Client: The target is a putative bacterial metal chaperone, possibly just one domain of it: MINNIEGFTSVSYETFEPFSLRKFQYFLDNQISQNVFRAKGILWFMESERKHIFHLSGKRFSLDDEEWTKEKSNKIVLIGKNLDHQTIKNQLSSCRFNSD

The starting nanobody, numbered sequentially, is: QVQLVESGGGSVQAGGSLRLSCAASGKTSLLLGMGWFRQAPGKEREGVAALNLGDGSTYYADSVKGRFTVSLDNAKNTVYLQMNSLKPEDTALYYCAALILSFGRYNDPELYKYWGQGTQVTVSA

Here is the predicted structure of the unmutated complex.
Amino acid sequence: MINNIEGFTSVSYETFEPFSLRKFQYFLDNQISQNVFRAKGILWFMESERKHIFHLSGKRFSLDDEEWTKEKSNKIVLIGKNLDHQTIKNQLSSCRFNSD
Amino acid sequence: QVQLVESGGGSVQAGGSLRLSCAASGKTSLLLGMGWFRQAPGKEREGVAALNLGDGSTYYADSVKGRFTVSLDNAKNTVYLQMNSLKPEDTALYYCAALILSFGRYNDPELYKYWGQGTQVTVSA
Repeated sequence: MINNIEGFTSVSYETFEPFSLRKFQYFLDNQISQNVFRAKGILWFMESERKHIFHLSGKRFSLDDEEWTKEKSNKIVLIGKNLDHQTIKNQLSSCRFNSD
Repeated sequence: QVQLVESGGGSVQAGGSLRLSCAASGKTSLLLGMGWFRQAPGKEREGVAALNLGDGSTYYADSVKGRFTVSLDNAKNTVYLQMNSLKPEDTALYYCAALILSFGRYNDPELYKYWGQGTQVTVSA
């Protein structure tokens, strides 16, 4: 894939476990790399019955919700420059509600 | 899923005080933050004050610092805005708002998913 001529890369994470809303907020506030320019996600929070559609662009985001029509999961893609893929995946894995 | 109901608006003379209340009901465990916005006629909606429900941090617009205080009554799921030393330029429709997530910007109305109907505050000279 030659889509990184400008040095941009993407990191994908998927889990069939719910996130904790509080842990995901901690990730956004304290851990997410400042080099992330965009993110998209279909998010499942233990605290919510609904599917959440997450978009991040720069320092702006949107969060819509709708009903689940398929099996619940968390899928998120982060796009940025010089991203540490393993660190980001570990940080997202730590957002799972049952991670200790 | 979350309903917000404001109260406490009204008319006062410059220098006076008002306390706004915002009662949250429904699935309030989803909420990470609550805040107050205001909109004067012909102006864009602006953030006034906000409170992080997790760690208690507060945020204020420069124009209200030292005069307004935001606080939370956890037992009632109610956020207050104590407004002191009111000025005519504080005249606006005040909205309570709540968010599920924050990206470090509690004064951005696009981050807030739930909104109240607004309560009018009028400050006469």

Consultant: All structures and binding changes discussed here are computed rather than measured.

Client: In the first trial, does Ser29→Asp in CDR1 improve or worsen binding?

Consultant: It is predicted to improve it, so we keep it. Serine has no steady contact, while aspartate grazes the target's Arg22 and Glu47, and the binder's Leu30 slips off Glu47. Attraction to Arg22 may help, though such light contact explains little.

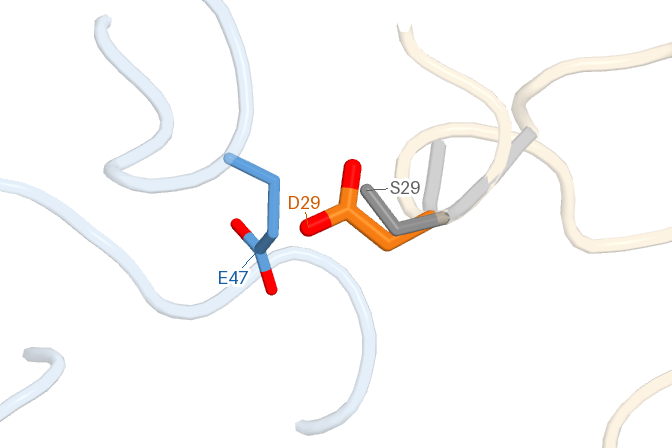
Ser29→Asp near the target's Glu47, with old side chains gray, new ones orange and target residues blue. The close-ups each come from a single predicted structure, whose polar contacts are dashed; the text follows the consensus of the predictions, so the two can differ.

Client: Compare Arg105→His plus Glu110→Ile, in CDR3, with the parent sequence: which binds more tightly?

Consultant: The parent sequence, by prediction. Its Arg105 hydrogen-bonds to the target's Lys59 backbone, and Glu110 forms a salt bridge with the target's Arg60. The variant cannot be placed reliably, and either loss could be responsible.

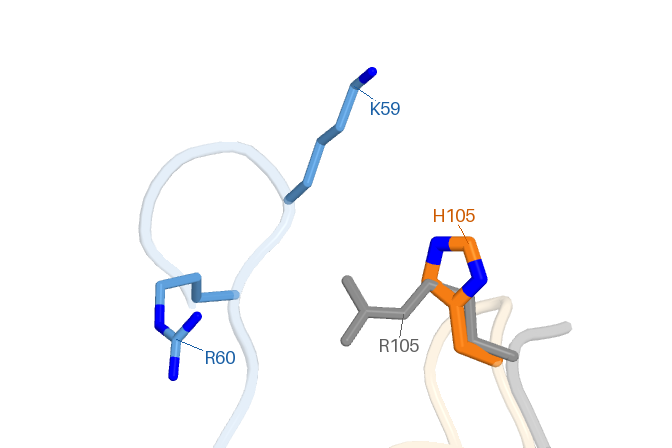
Arg105→His beside the target's Lys59 and Arg60.

Client: How would Leu32→Phe in CDR1 with Leu111→Glu in CDR3 change engagement?

Consultant: Modelled engagement strengthens greatly, and both carry forward. Position 32 still rests against the target's Gln25, and 111 against its Phe61. The binder's Leu30, Leu101 and Arg105 gain packing with Glu47, Phe45 and Lys59 respectively, while Ile100 loses Leu21. The interface may settle better overall, but neither mutation can be credited alone.

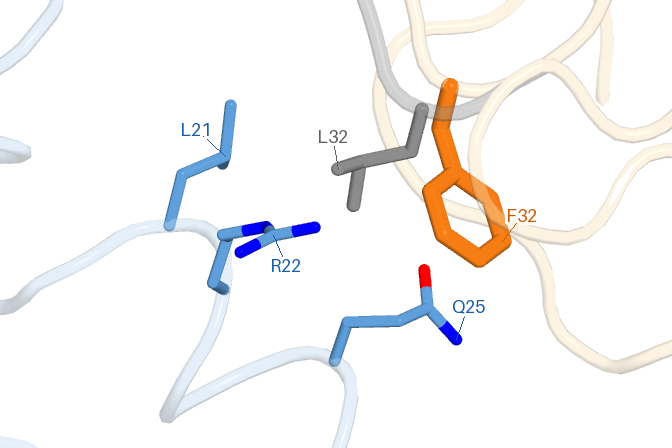
Leu32→Phe with the target's Leu21, Arg22 and Gln25.

Client: Is the variant with Ser102→Ala and Phe103→Ser, in CDR3, a stronger binder?

Consultant: No, it is predicted to be weaker. Alanine preserves the backbone hydrogen bond to the target's Gln25. Phe103, however, covers the target's Leu28, Leu56, Lys59 and Phe61, and serine reaches only Phe61. Uncovering that largely hydrophobic patch may contribute.

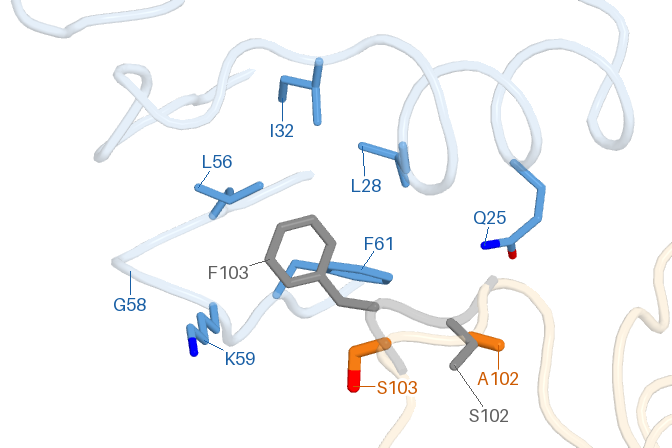
Ser102→Ala and Phe103→Ser among the target's Gln25, Leu28, Leu56, Lys59 and Phe61.

Client: Would Leu30→Gln in CDR1 leave binding unaffected?

Consultant: No, predicted binding drops sharply. Leucine lies against the target's Glu47 and Ser48, whereas glutamine yields no dependable model of the complex, leaving the cause unclear.

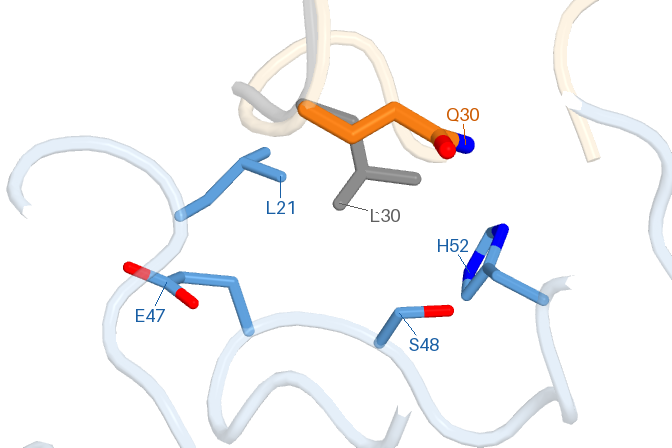
Leu30→Gln overlaid on the earlier design's pose, near the target's Leu21, Glu47, Ser48 and His52.

Client: Can Leu30→Gln together with Phe103→Ser out-bind the parent sequence?

Consultant: No, they roughly tie in the prediction, so the parent sequence stays. Gln30 hydrogen-bonds to the target's Glu47 backbone, and Ser103 again touches only Phe61. The contacts don't explain why two mutations from weaker variants are tolerated together, which cautions against strict rules at either position.

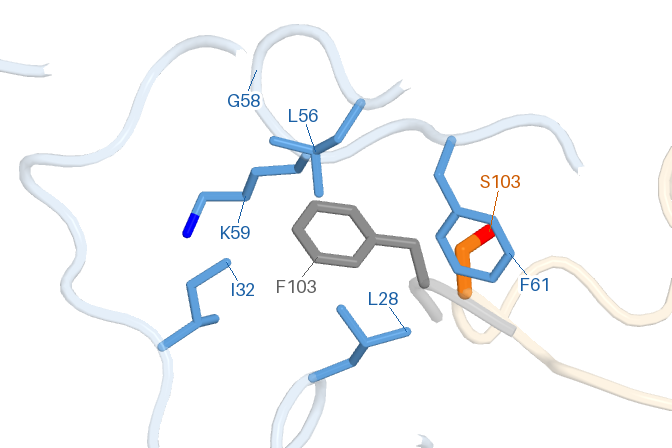
Phe103→Ser facing the target's Leu28, Leu56, Lys59 and Phe61.

Client: Does Phe32→Leu with Asn52→Asp, in CDR2, help or hurt?

Consultant: It hurts predicted binding badly. Leu32 touches the target's Leu21 and Arg22 as well as Gln25, and binder position 52 makes no steady contact either way. The binder's Leu101 trades Phe45 for Phe54. Reversing the earlier mutation at 32 may matter, but so may the added charge.

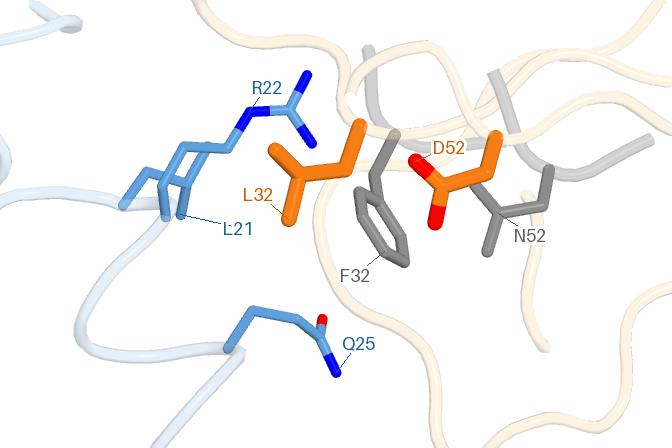
Phe32→Leu and Asn52→Asp, with the target's Leu21, Arg22 and Gln25.

Client: Which binds more tightly, the parent sequence or a variant with Phe103→Tyr and Glu110→Tyr?

Consultant: The variant is predicted to, and it becomes the parent sequence. Tyr103 retains the target's Leu56, Lys59 and Phe61 but loses Leu28. Tyr110 replaces the salt bridge to the target's Arg60 with packing. Aromatic rings can lie favorably along lysine and arginine side chains, which may suit this edge, though the two contributions can't be separated.

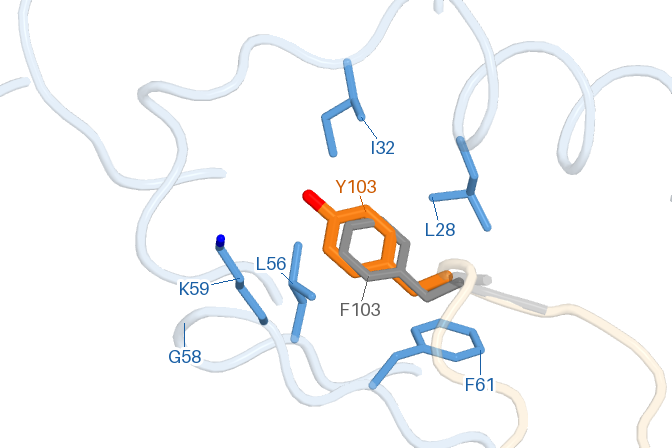
Phe103→Tyr among the target's Leu28, Ile32, Leu56, Lys59 and Phe61.

Client: What would Asn52→Arg do to engagement?

Consultant: Computed engagement is about unchanged, so we leave it out. Neither side chain holds a steady target contact. The binder's Arg105 moves near the target's like-charged Arg60, without evident cost.

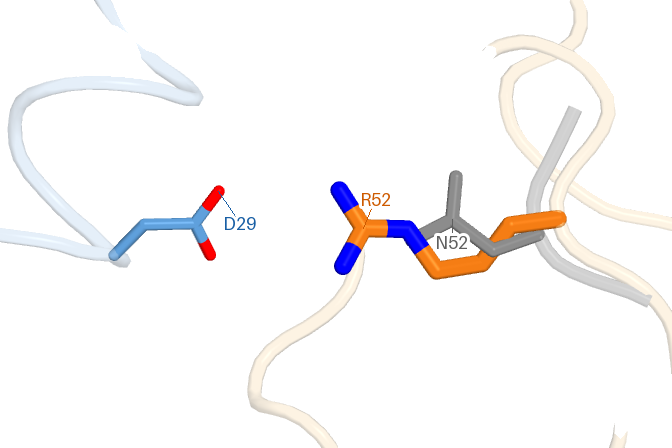
Asn52→Arg and the target's Asp29.

Client: Does Phe32→Asn combined with Asn52→Arg make a stronger binder?

Consultant: No, a weaker one in the model. Arg52 now forms a salt bridge with the target's Asp29. But in this parent sequence Phe32 lies against the target's Arg22 and Gln25, and asparagine keeps only Gln25. The binder's Leu30 also loses a backbone hydrogen bond to Arg22. Since Arg52 alone is neutral, Asn32 is the likelier cost in this pairing.

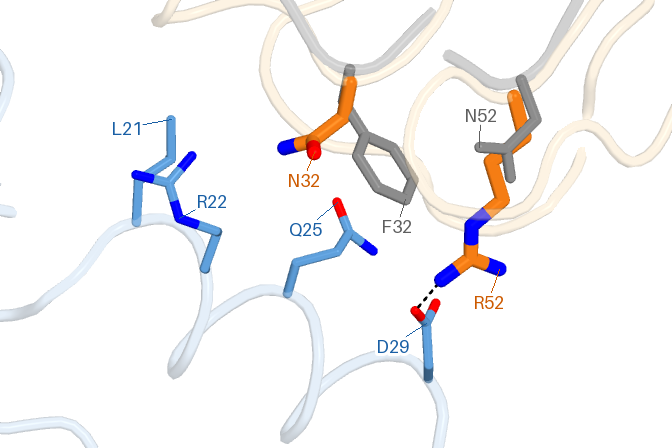
Phe32→Asn and Asn52→Arg near the target's Arg22, Gln25 and Asp29.

Client: Is it true that Thr28→Ile in CDR1 with Tyr103→Ser leaves binding unaffected?

Consultant: No, binding is expected to drop. Binder position 28 has no steady contact before or after. Ser103 gives up the target's Leu56 and Lys59, while the binder's Leu101 loses Phe45 and Tyr110 loses Arg60. The missing ring is a plausible cause, although serine is tolerated alongside Gln30.

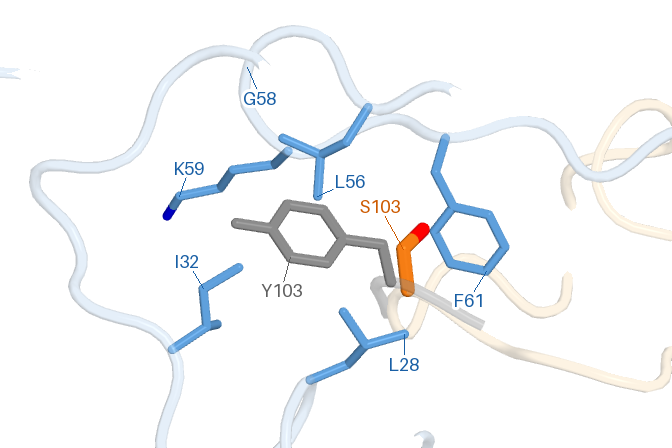
Tyr103→Ser opposite the target's Leu56, Lys59 and Phe61.

Client: Can Phe32→Asn with Gly54→Leu, in CDR2, out-bind the parent sequence?

Consultant: No, it falls short in the prediction. Leu54 reaches the target's Arg22 and Gln25, where glycine has no steady contact. Asn32 again keeps only Gln25, and the binder's Leu30 loses its bond to Arg22. The added packing apparently doesn't compensate.

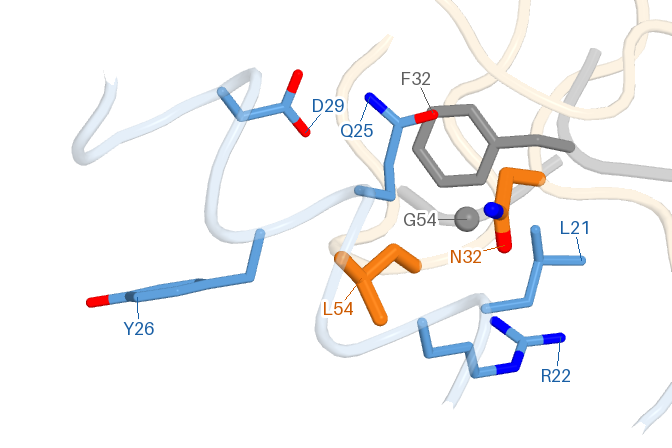
Phe32→Asn and Gly54→Leu beside the target's Arg22 and Gln25.

Client: Does Ser102→Ala alone improve or worsen binding?

Consultant: It worsens predicted binding. The backbone bond to the target's Gln25 survives, and the binder's Arg105 stops packing against Lys59, which is a thin explanation. The result does suggest that alanine shares the blame for the earlier drop with Ser103.

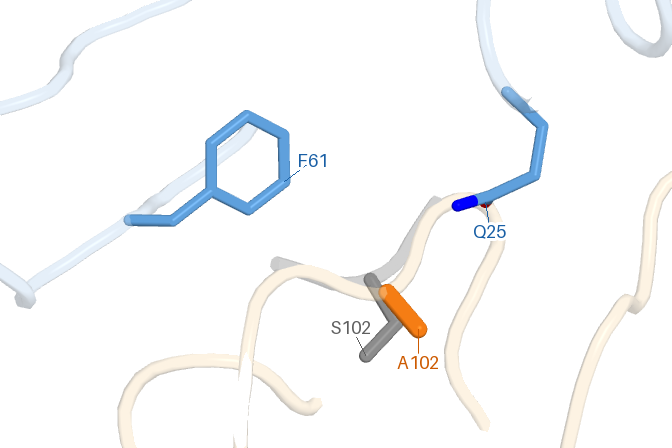
Ser102→Ala with the target's Gln25 and Phe61.

Client: Compare Ile100→Lys plus Arg105→Asp, both in CDR3, with the parent sequence: which binds better?

Consultant: The parent sequence, by a wide predicted margin. Ile100 sits against the target's Leu21 and Leu63; lysine keeps Leu63 and hydrogen-bonds to its His52, but loses Leu21. Arg105 lies along the target's Lys59 despite their like charges, whereas aspartate makes no steady contact. A charge among leucines and a shorter reach at 105 could both be costly.

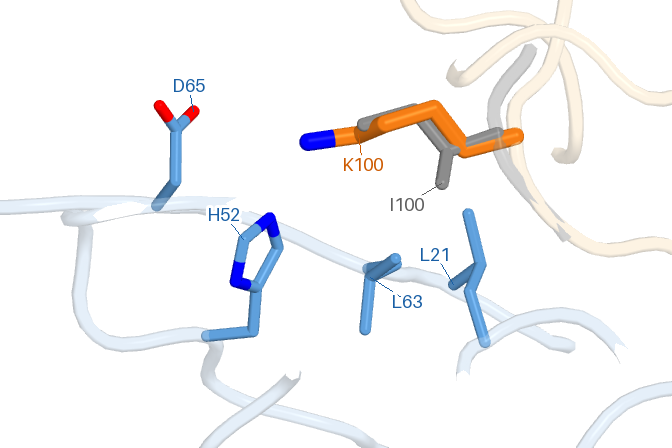
Ile100→Lys among the target's Leu21, His52, Leu63 and Asp65.

Client: How would Ile100→Leu change engagement?

Consultant: It weakens modelled engagement. Leucine keeps the target's Leu63 but, like lysine, misses Leu21. Since it is comparably hydrophobic, isoleucine's shape probably matters here.

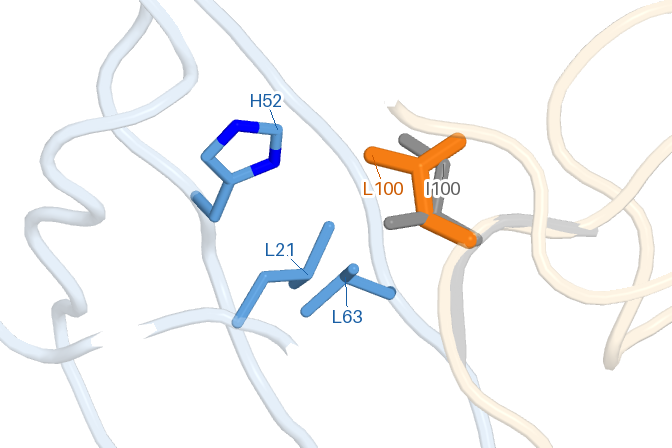
Ile100→Leu near the target's Leu21, His52 and Leu63.

Client: Is the variant with Ser102→Leu and Lys113→His, in CDR3, stronger?

Consultant: No, it is computed to be weaker. Leu102 keeps the backbone bond to the target's Gln25. His113 touches the target's Leu63 but gives up lysine's salt bridge to Asp65, as a shorter, mostly uncharged side chain might. New hydrogen bonds from the binder's Glu111 and Tyr114 apparently don't make up the difference, and either mutation could be at fault.

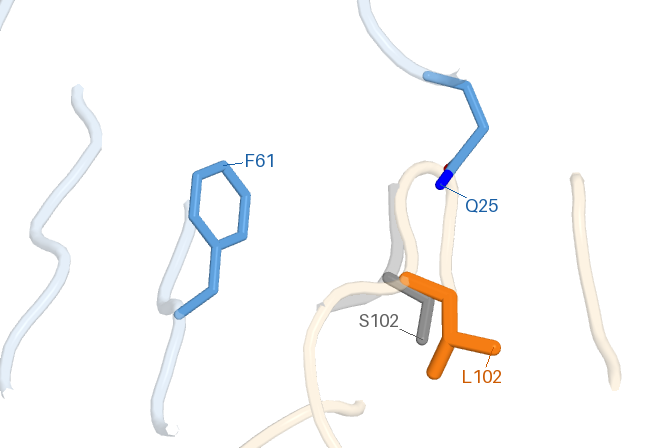
Ser102→Leu beside the target's Gln25 and Phe61.

Client: Would Phe32→Asn with Ser102→Ala leave binding unaffected?

Consultant: No, predicted binding rises, and both are kept. Asn32 now hydrogen-bonds to the target's Arg22 and Leu21 backbone while still touching Gln25, and Ala102 retains its backbone bond. The binder's Asn52 gains a hydrogen bond to the target's Asp29, and Tyr106 one to Gln25, though Glu111 leaves Phe61. Each mutation appears in weaker variants, so the benefit seems to depend on this pairing and its polar network.

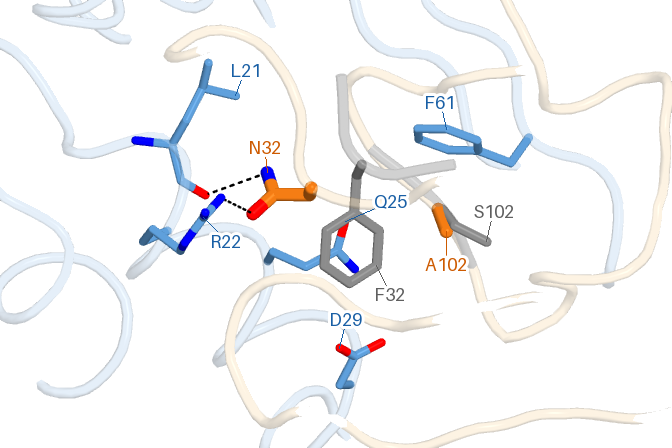
Phe32→Asn and Ser102→Ala with the target's Leu21, Arg22, Gln25 and Asp29.

Client: Can Leu31→Ile in CDR1 with Leu101→Phe in CDR3 out-bind the parent sequence?

Consultant: No, it is predicted to fall far short. Leu31's backbone hydrogen-bonds to the target's Arg22, and Leu101 nestles among its Leu21, Phe24, Gln25, Phe45, Phe61 and Leu63. The variant has no trustworthy placement. Phenylalanine may overfill that pocket, though isoleucine could also disturb CDR1.

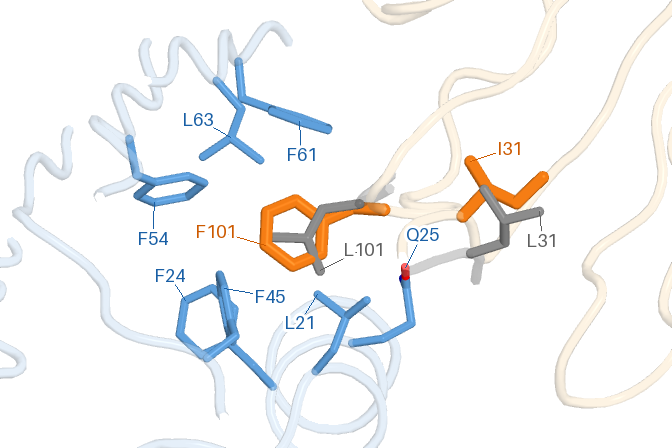
Leu31→Ile and Leu101→Phe, with the target's Leu21, Phe24, Gln25, Phe45, Phe61 and Leu63.

Client: Which design is best overall?

Consultant: The one carrying Ser29→Asp, Leu32→Asn, Ser102→Ala, Phe103→Tyr, Glu110→Tyr and Leu111→Glu. It has a confidently modelled interface and far better predicted binding than the start: QVQLVESGGGSVQAGGSLRLSCAASGKTDLLNGMGWFRQAPGKEREGVAALNLGDGSTYYADSVKGRFTVSLDNAKNTVYLQMNSLKPEDTALYYCAALILAYGRYNDPYEYKYWGQGTQVTVSA

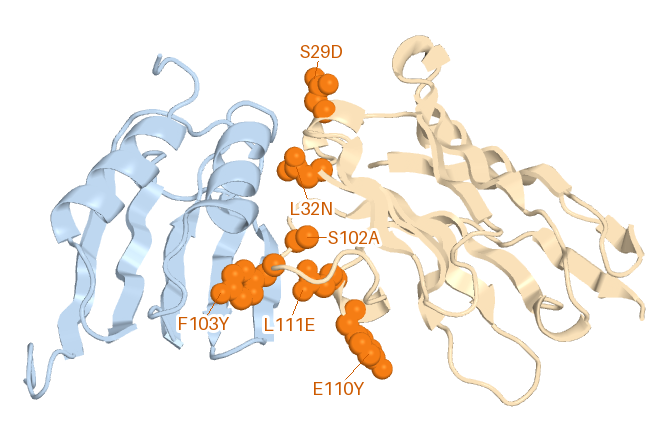
The final complex, with the target pale blue, the binder pale orange and side chains that differ from the start as orange spheres.

Client: What does this target want from a binder?

Consultant: The predictions favor a hydrophobic CDR3 core: isoleucine at 100 against the target's Leu21 and Leu63, leucine at 101 in the neighboring pocket, and generally an aromatic at 103 over Leu56 and Phe61. Around it, they favor Arg105 reaching the target's Lys59 and Lys113 pairing with Asp65. In CDR1, they favor Asp29 and Leu30 by the target's Glu47, and Asn32, when paired with Ala102, bonding to the helix that carries Arg22 and Gln25.

They lean against changing Ile100, enlarging Leu101, shortening Arg105 or Lys113, and introducing Gln30 or Ala102 alone. Much of that evidence comes from paired mutations, and the same residue can fare differently with another partner, so combinations need judging as a whole.